# A minibinder against a Kordiimonas DUF427 protein

The starting design is a helical minibinder of 75 residues that sits against strands and loops of a DUF427 domain-containing protein from Kordiimonas. All structures and binding outcomes here are computed, not measured.

Target sequence: MPVKHNNETVNGPGYAKNPDHQVNCENVTIDIKVSAAGVLLSRAQNAILLTETGYSPQYYVPRSAINFDALKEISLSTYCPFKGQARYWAIKDDEEDTPVLWGYDDPYLEVKQLSACAAFYTDRVEFRVTE

Starting binder: MPEWVKDFLYSTGSDEPSEEELERFKELAKKNGYTLIRGILALWAFIKDAEDLSPEERERFQSIADQVVLEFLRP

Backbone model:
């Protein structure tokens, strides 16, 4: 019997209490460049544009386009009843462990495409979008 | 048990604090030598472990903690 849960076949339980909550994922062709302190963190030619009730739009970039060698996972996890359990990363040598990236490894069905992506805090990195 | 965490929770007047009240959390954490992350962990630990919270206080404090997470993490 597998121990691992697979939320990608499970609707987010938050909709039972908040049926008007909306989350939308749109694939976009867009050039994204992310850097911090002169180090390139990501260069991507596509992303998922996530829109959600109560939040500004967020770009989720493919994890394959992220320079994880420059990042460290931090010991913090939070739960979203619409998206799942979030994990966080900081710049590797940042002693403050300020999160700059988050992602969902096992997101719910409505947002299952987020599993291969992660999103940057655009106010904490140099985030450039070119068309 | 850090006193600044207790002070923040009791001084926040509602279960839906303003952005300014939430920014005070970050300022208090910094003043007391806490990173934002360590401050959030301390907030959760206080709510979980405090022995004298009424159910109503625990629920209100948990709501405040949820708003701190949303304000600063926004995942």
């Amino acid at each position: 019997m597998p121990v691992k849960h697979n939320n990608e076949t499970v609707n987010g339980p938050g909709y039972a209490k908040n049926p008007d909550h909306q989350v939308n994922c749109e694939n976009v062709t867009i050039d994204i460049k992310v850097s911090a302190a002169g180090v390139l963190l990501s260069r991507a030619q596509n992303a998922i544009l996530l829109t959600e009730t109560g939040y500004s739009p967020q770009y989720y970039v493919p994890r394959s386009a992220i320079n994880f060698d420059a990042l460290k996972e931090i010991s913090l996890s939070t739960y979203c009843p619409f998206k799942g359990q979030a994990r966080y990363w900081a710049i590797k040598d940042d002693e403050e462990d300020t999160p700059v990236l988050w992602g969902y490894d096992d997101p719910y069905l409505e947002v299952k495409q987020l599993s291969a992506c992660a999103a940057f805090y655009t106010d904490r990195v140099e985030f450039r979008v070119t068309e | 048990m850090p006193e600044w965490v207790k002070d923040f929770l009791y001084s926040t007047g509602s279960d839906e604090p303003s952005e300014e009240e939430l920014e005070r959390f970050k300022e208090l954490a910094k003043k007391n030598g806490y990173t934002l992350i360590r401050g959030i962990l301390a907030l959760w630990a206080f709510i979980k472990d405090a022995e004298d919270l009424s159910p109503e206080e625990r629920e209100r404090f948990q709501s405040i903690a949820d708003q701190v997470v949303l304000e600063f993490l926004r995942p």

On binder helix 3, I37 rests against target I74, L76 and P99, and W44 against target L76. Just before that helix, T35 meets target E96. On helix 4, V69 contacts target T78, and L73 contacts target L76, Y88 and P99. F72 and L73 make backbone hydrogen bonds to target R124 and Y121, respectively. The binder's last residue, P75, lies against target A86, Y88 and W102, with backbone hydrogen bonds to target K83 and Y104.

## Trial 1: I37R + L41A

The I37R + L41A variant should bind less tightly than the starting design. It cannot be placed reliably on the target. Arginine brings a long, charged side chain to nonpolar target I74, L76 and P99, while alanine shortens a residue that grazes target S75 and L76. Either could be responsible.

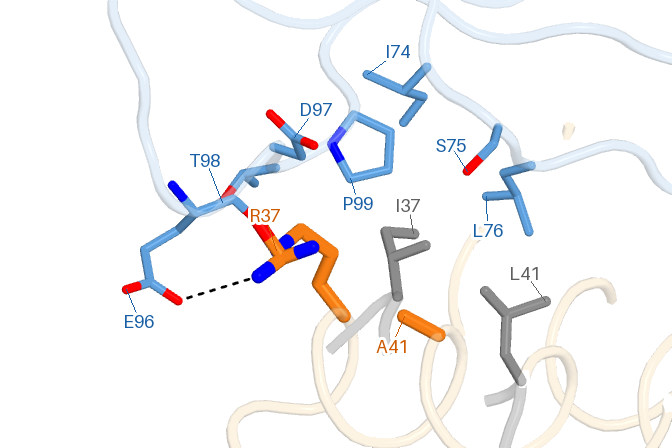
I37R + L41A near target I74, L76 and P99, with old side chains gray, new ones orange and target residues blue. Throughout, dashed lines are the polar contacts of just the one model drawn; a bond that most other predictions lack is treated as absent in the text.

## Trial 2: I37D + L70Q + L73V

I37D + L70Q + L73V is predicted to weaken binding. No dependable pose emerges. Burying aspartate against target I74, L76 and P99 is probably costly, and valine has less reach than L73 toward target Y88. L70 has only a faint contact with target Y55 to lose.

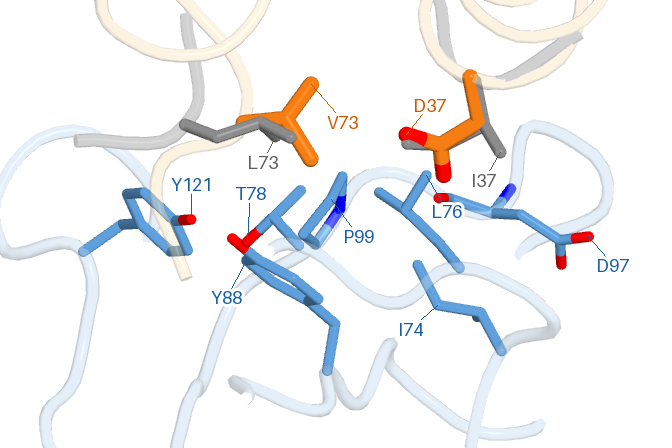
I37D + L73V, laid onto the earlier pose, near target L76, Y88 and P99.

## Trial 3: D7E + K31E + D66N

D7E + K31E + D66N makes a much stronger predicted binder and is carried forward. Where D66 has no stable contact, N66 lies against target T78 and Y79 and hydrogen-bonds to the latter's backbone. Positions 7 and 31 stay off the interface.

The pose also shifts: R38 forms a salt bridge with target E96, L41 reaches target D97, I37 trades target I74 and L76 for T98, and T35 leaves target E96. The neutral amide, able to donate as well as accept hydrogen bonds, may encourage this fit, but its effect is not isolated.

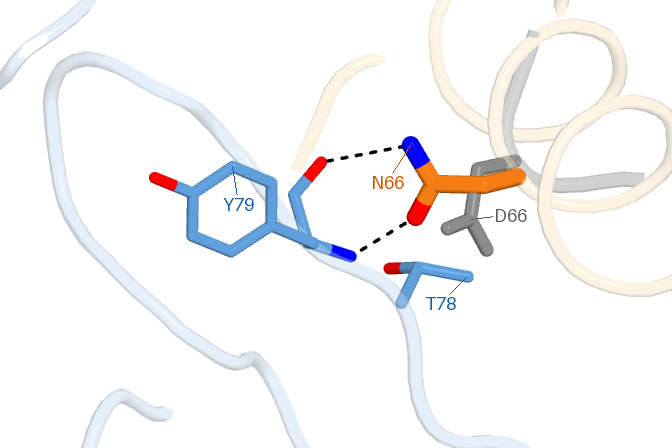
D66N beside target T78 and Y79, with the old binder laid onto the new pose.

## Trial 4: E16D + W44Y + L70W

E16D + W44Y + L70W is computed to be strongly affinity-reducing. The shorter D16 loses E16's salt bridge to target K17. Y44 only skims target T78, whereas W44 spans target L76, S77 and T78, and L41 leaves target D97. W70 settles against target Y55, apparently without compensating.

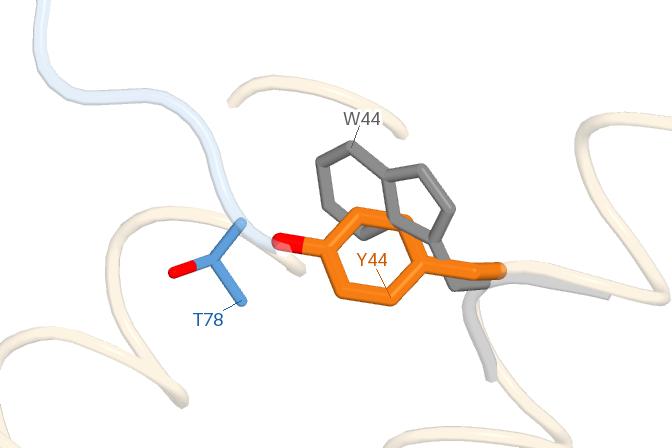
W44Y near target T78, with the old binder laid onto the new pose.

## Trial 5: R38L + V69W

The predicted effect of R38L + V69W is highly detrimental. The binder's placement becomes uncertain. Leucine cannot keep R38's salt bridge to target E96, and tryptophan may be too large for the space V69 fills beside target T78.

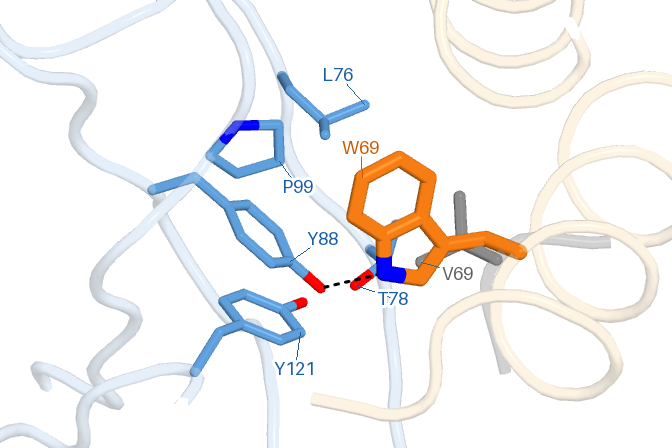
V69W near target L76, T78 and Y88.

## Trial 6: E16K + L41F + V69L

The E16K + L41F + V69L variant should bind far less tightly than the best design so far. F41 keeps target D97 and adds I74 and L76, and L69 still meets target T78, but the pose moves. Salt bridges from positions 16 and 38 to target K17 and E96 disappear. These losses may outweigh the gains, which include a bridge from binder E59 to target K17.

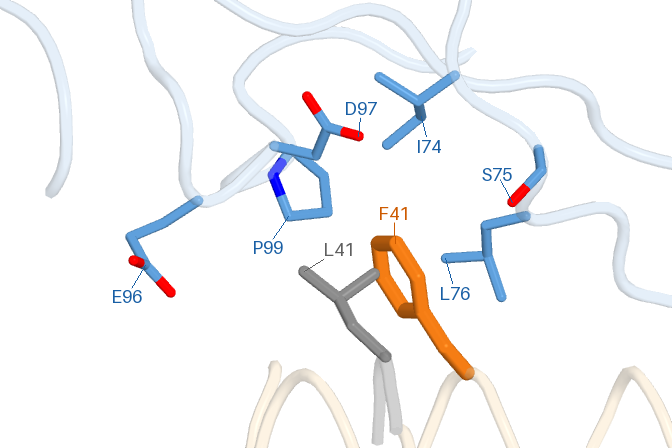
L41F near target I74, L76 and D97.

## Trial 7: G13S + K30E

G13S + K30E is predicted to strengthen binding, and both changes are kept. Neither position has a lasting target contact before or after. Elsewhere, V69 gains target L76 and W44 loses target T78. The contacts do not explain the improvement.

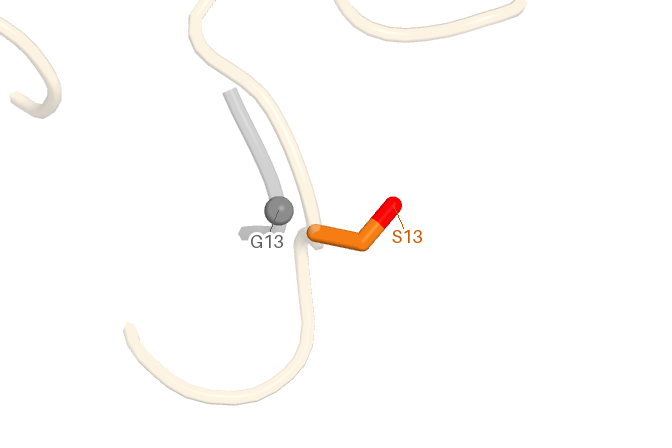
G13S, with no target residue close enough to draw.

## Trial 8: V69Y + P75E

V69Y + P75E leaves a much weaker predicted binder. It has no well-defined pose. Tyrosine may crowd target L76 and T78, while glutamate puts a flexible, charged side chain where the proline ring meets target Y88 and W102.

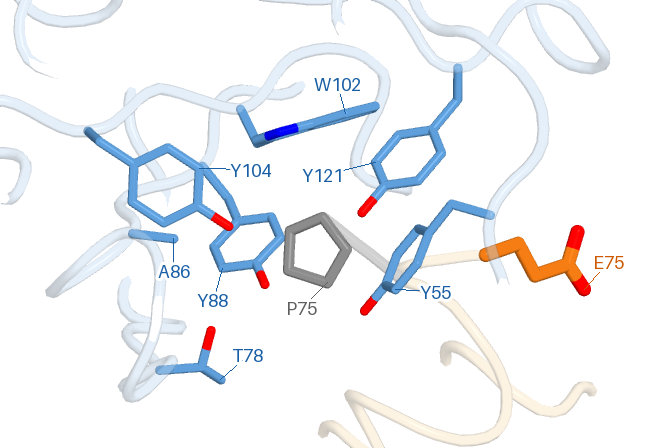
P75E, laid onto the earlier pose, near target Y88, W102 and Y104.

## Trial 9: I37Q + L41F

I37Q + L41F is modelled as affinity-reducing. I37 contacts target T98 and R124; Q37 instead hydrogen-bonds to target T98 and the E96 backbone and touches P99. F41 adds target I74 and L76, while L73 loses its packing against target Y121. The new hydrogen bonds may not repay the cost of stripping water from the amide.

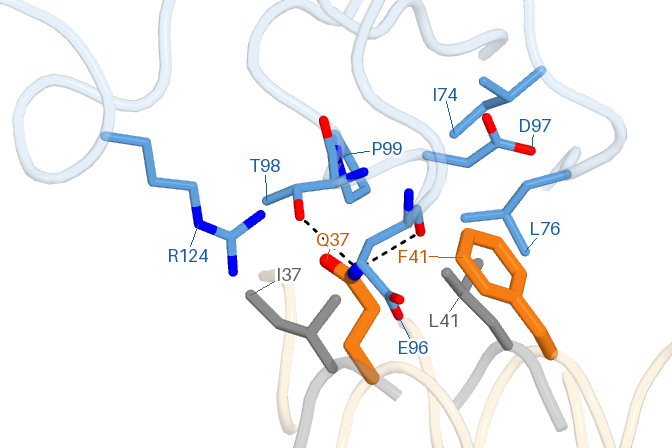
I37Q + L41F near target I74, L76, E96 and T98.

## Trial 10: F8Y + S54T + E71K

The predicted effect of F8Y + S54T + E71K is roughly neutral, and the changes are not kept. These positions stay clear of the target with either side chain. V69 loses target L76 at little apparent cost.

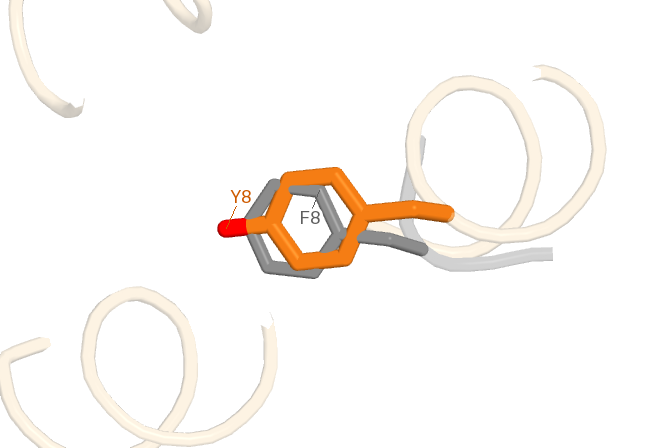
F8Y, with no target residue near enough to show.

## Trial 11: L41R + P75K

The L41R + P75K variant should bind far less tightly than the best design so far. Arginine could in principle pair with target D97, which L41 contacts, but no reliable complex forms. Lysine is probably a poor substitute for proline's compact ring against target Y88 and W102.

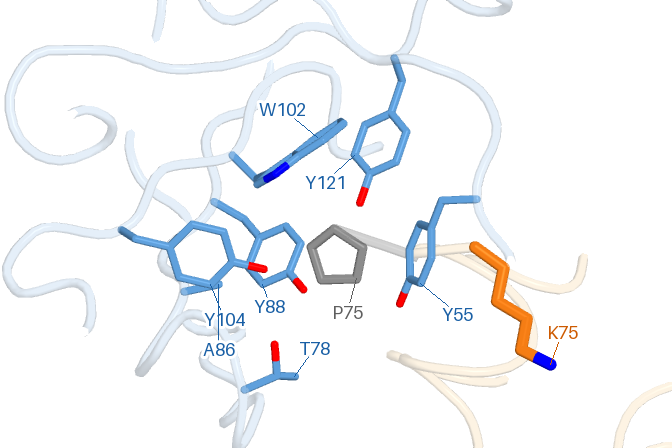
P75K, laid onto the earlier pose, near target Y88, W102 and Y104.

## Trial 12: L70V + L73R + R74Q

L70V + L73R + R74Q is predicted to weaken binding sharply. The pose is unresolved. Replacing L73 beside target Y121 with arginine may bring like charges together near target R124. R74Q also puts at risk a hydrogen bond to the target G54 backbone and contact with target Y55, which L70 only brushes.

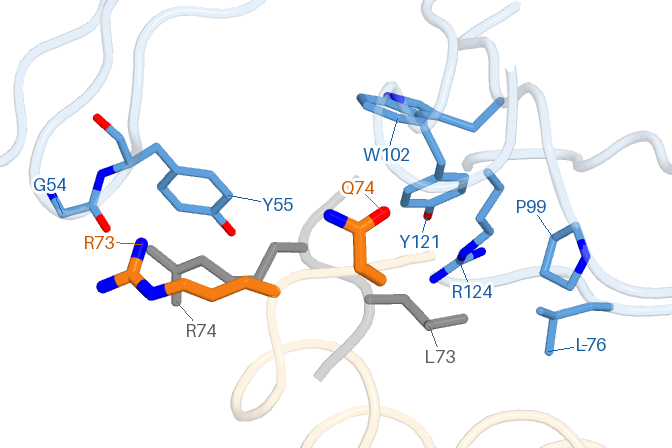
L73R + R74Q, laid onto the earlier pose, near target G54, Y55, Y121 and R124.

## Trial 13: I37F + R38N + L73K

I37F + R38N + L73K makes a far weaker predicted binder. It finds no convincing placement. Asparagine gives up the charge that pairs with target E96, phenylalanine may crowd target T98 and R124, and lysine replaces the leucine against target Y121 with a positive charge. Their effects cannot be separated.

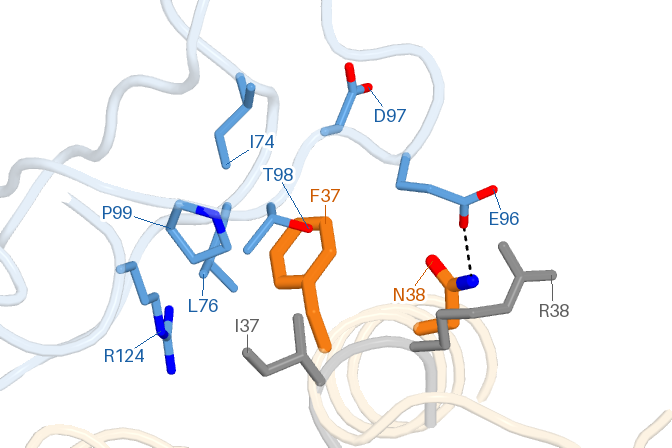
I37F + R38N near target E96, T98 and R124.

## Trial 14: E16N + L73I

E16N + L73I is computed to be strongly affinity-reducing. N16 loses the salt bridge to target K17. I73 keeps the backbone hydrogen bond to target Y121 but not the packing, and P75 loses its bonds to target K83 and Y104. Isoleucine's branch near the backbone may displace the binder's tail, and a new hydrogen bond from K48 to target S75 appears insufficient to offset the losses.

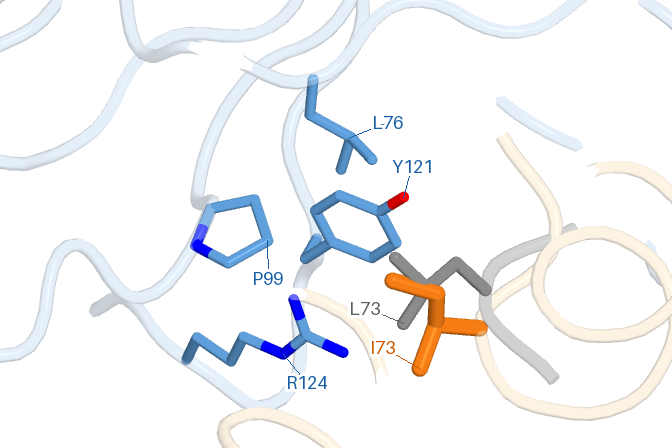
L73I near target L76, P99, Y121 and R124.

## Trial 15: I37L + N66D + R74M

The expected effect of I37L + N66D + R74M is highly detrimental. M74 stays against target Y55 but loses the hydrogen bond to target G54, and L37 exchanges target R124 for P99. D66 retains the contacts of N66, so any cost there may come from its charge.

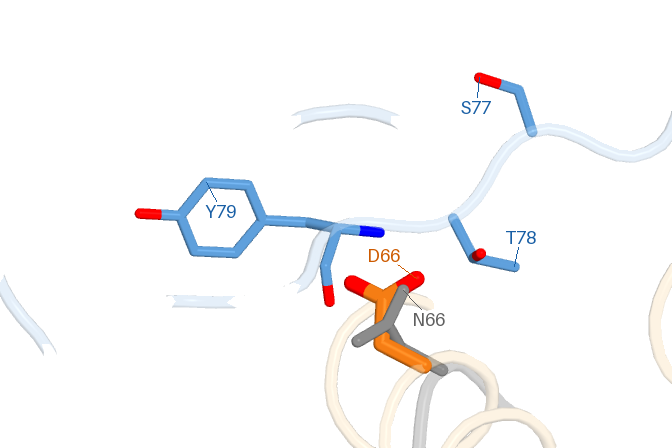
N66D beside target S77, T78 and Y79.

## Trial 16: K48R + L70Y + L73N

The K48R + L70Y + L73N variant should bind about as well as the best design so far, and is not kept. Faint contacts firm up: R48 hydrogen-bonds to target S75 and Y70 rests on target Y55. N73 keeps leucine's contacts and adds hydrogen bonds to target Y121 and R124. Lost bonds from R74 to target G54 and from P75 to target K83 may cancel these gains.

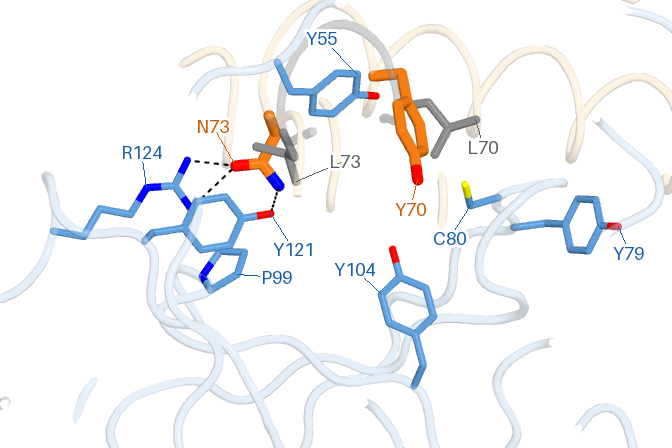
L73N + L70Y near target Y55, Y121 and R124.

## Trial 17: N66T + L70W + P75T

N66T + L70W + P75T is predicted to weaken binding greatly. No trustworthy pose remains. T66 may not reach the target Y79 backbone as N66 does, T75 lacks the ring that fits target Y88 and W102, and W70 adds bulk near target Y55.

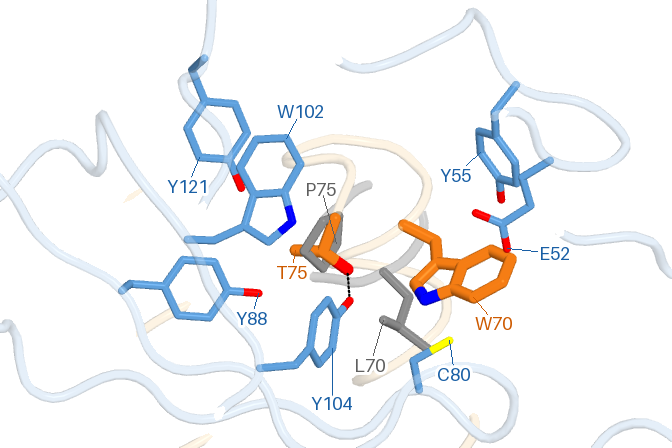
P75T + L70W near target Y55, Y88 and W102.

## Trial 18: I37T + W44A + V69A

I37T + W44A + V69A makes a stronger predicted binder and is carried forward. T37 replaces isoleucine's packing against target T98 and R124 with a hydrogen bond to R124 and contact with P99. A44 and A69 only graze the target S75 to T78 stretch that the larger residues lean on, while L41 gains target L76. N66 and L73 lose packing against target T78 and Y121, respectively. The new hydroxyl, the reduced bulk or both may improve the fit.

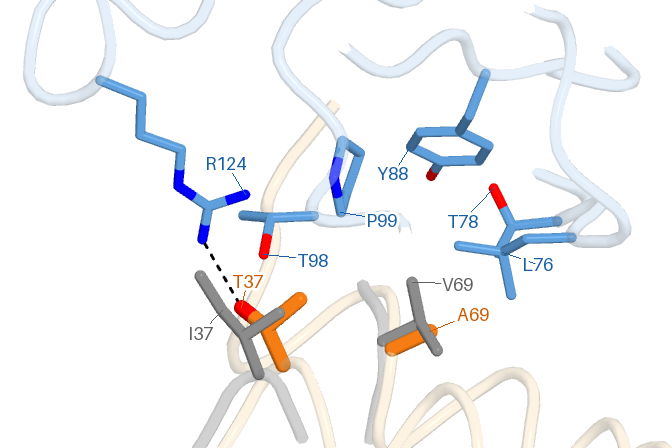
I37T + V69A near target T78, P99 and R124.

## Trial 19: L70S + R74W + P75V

L70S + R74W + P75V is modelled as strongly affinity-reducing. The binder has no settled position. Tryptophan is unlikely to reproduce R74's bond to target G54, and valine removes the proline ring from target Y88 and W102. Serine replaces a leucine with only light contacts.

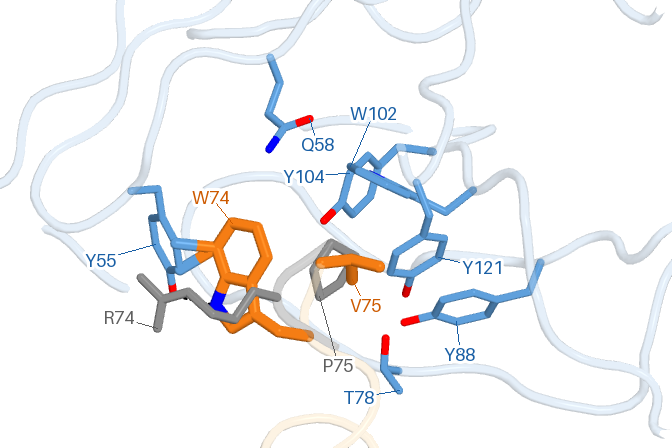
P75V + R74W near target Y55, Y88 and W102.

## The final design

The best design comes from trial 18 and carries D7E + G13S + K30E + K31E + I37T + W44A + D66N + V69A. It is predicted to bind far better than the start, with a confidently modelled interface.

Final binder: MPEWVKEFLYSTSSDEPSEEELERFKELAEENGYTLTRGILALAAFIKDAEDLSPEERERFQSIANQVALEFLRP

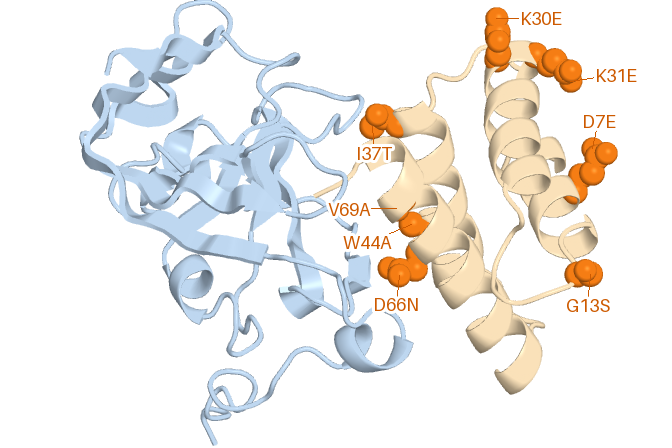
The final complex, with the target pale blue, the binder pale orange and side chains that differ from the start as orange spheres.

## What this target wants

The predictions favor a binder ending in L73, R74 and P75. Proline lies against target Y88 and W102 while its backbone bonds to target K83 and Y104, and arginine engages target G54 and Y55. Every variant replacing either fares much worse, though always with other changes present. Position 73 makes a backbone bond to target Y121 and suits leucine, or asparagine in one combination; variants with valine, isoleucine or a positive charge there fall behind.

Along the helices, the favored design offers a neutral amide at 66 to target Y79, a small hydroxyl side chain at 37 to target R124, arginine at 38 to target E96, leucine at 41 to target L76 and D97, and a long hydrogen-bond donor at 48 to target S75. Alanine suffices at 44 and 69 alongside T37.

The predictions argue against enlarging 69, putting a charge at 37 or phenylalanine at 41, and replacing E16 or R38, with the caution that these lessons all come from combined changes. Extra contacts alone do not assure better predicted binding.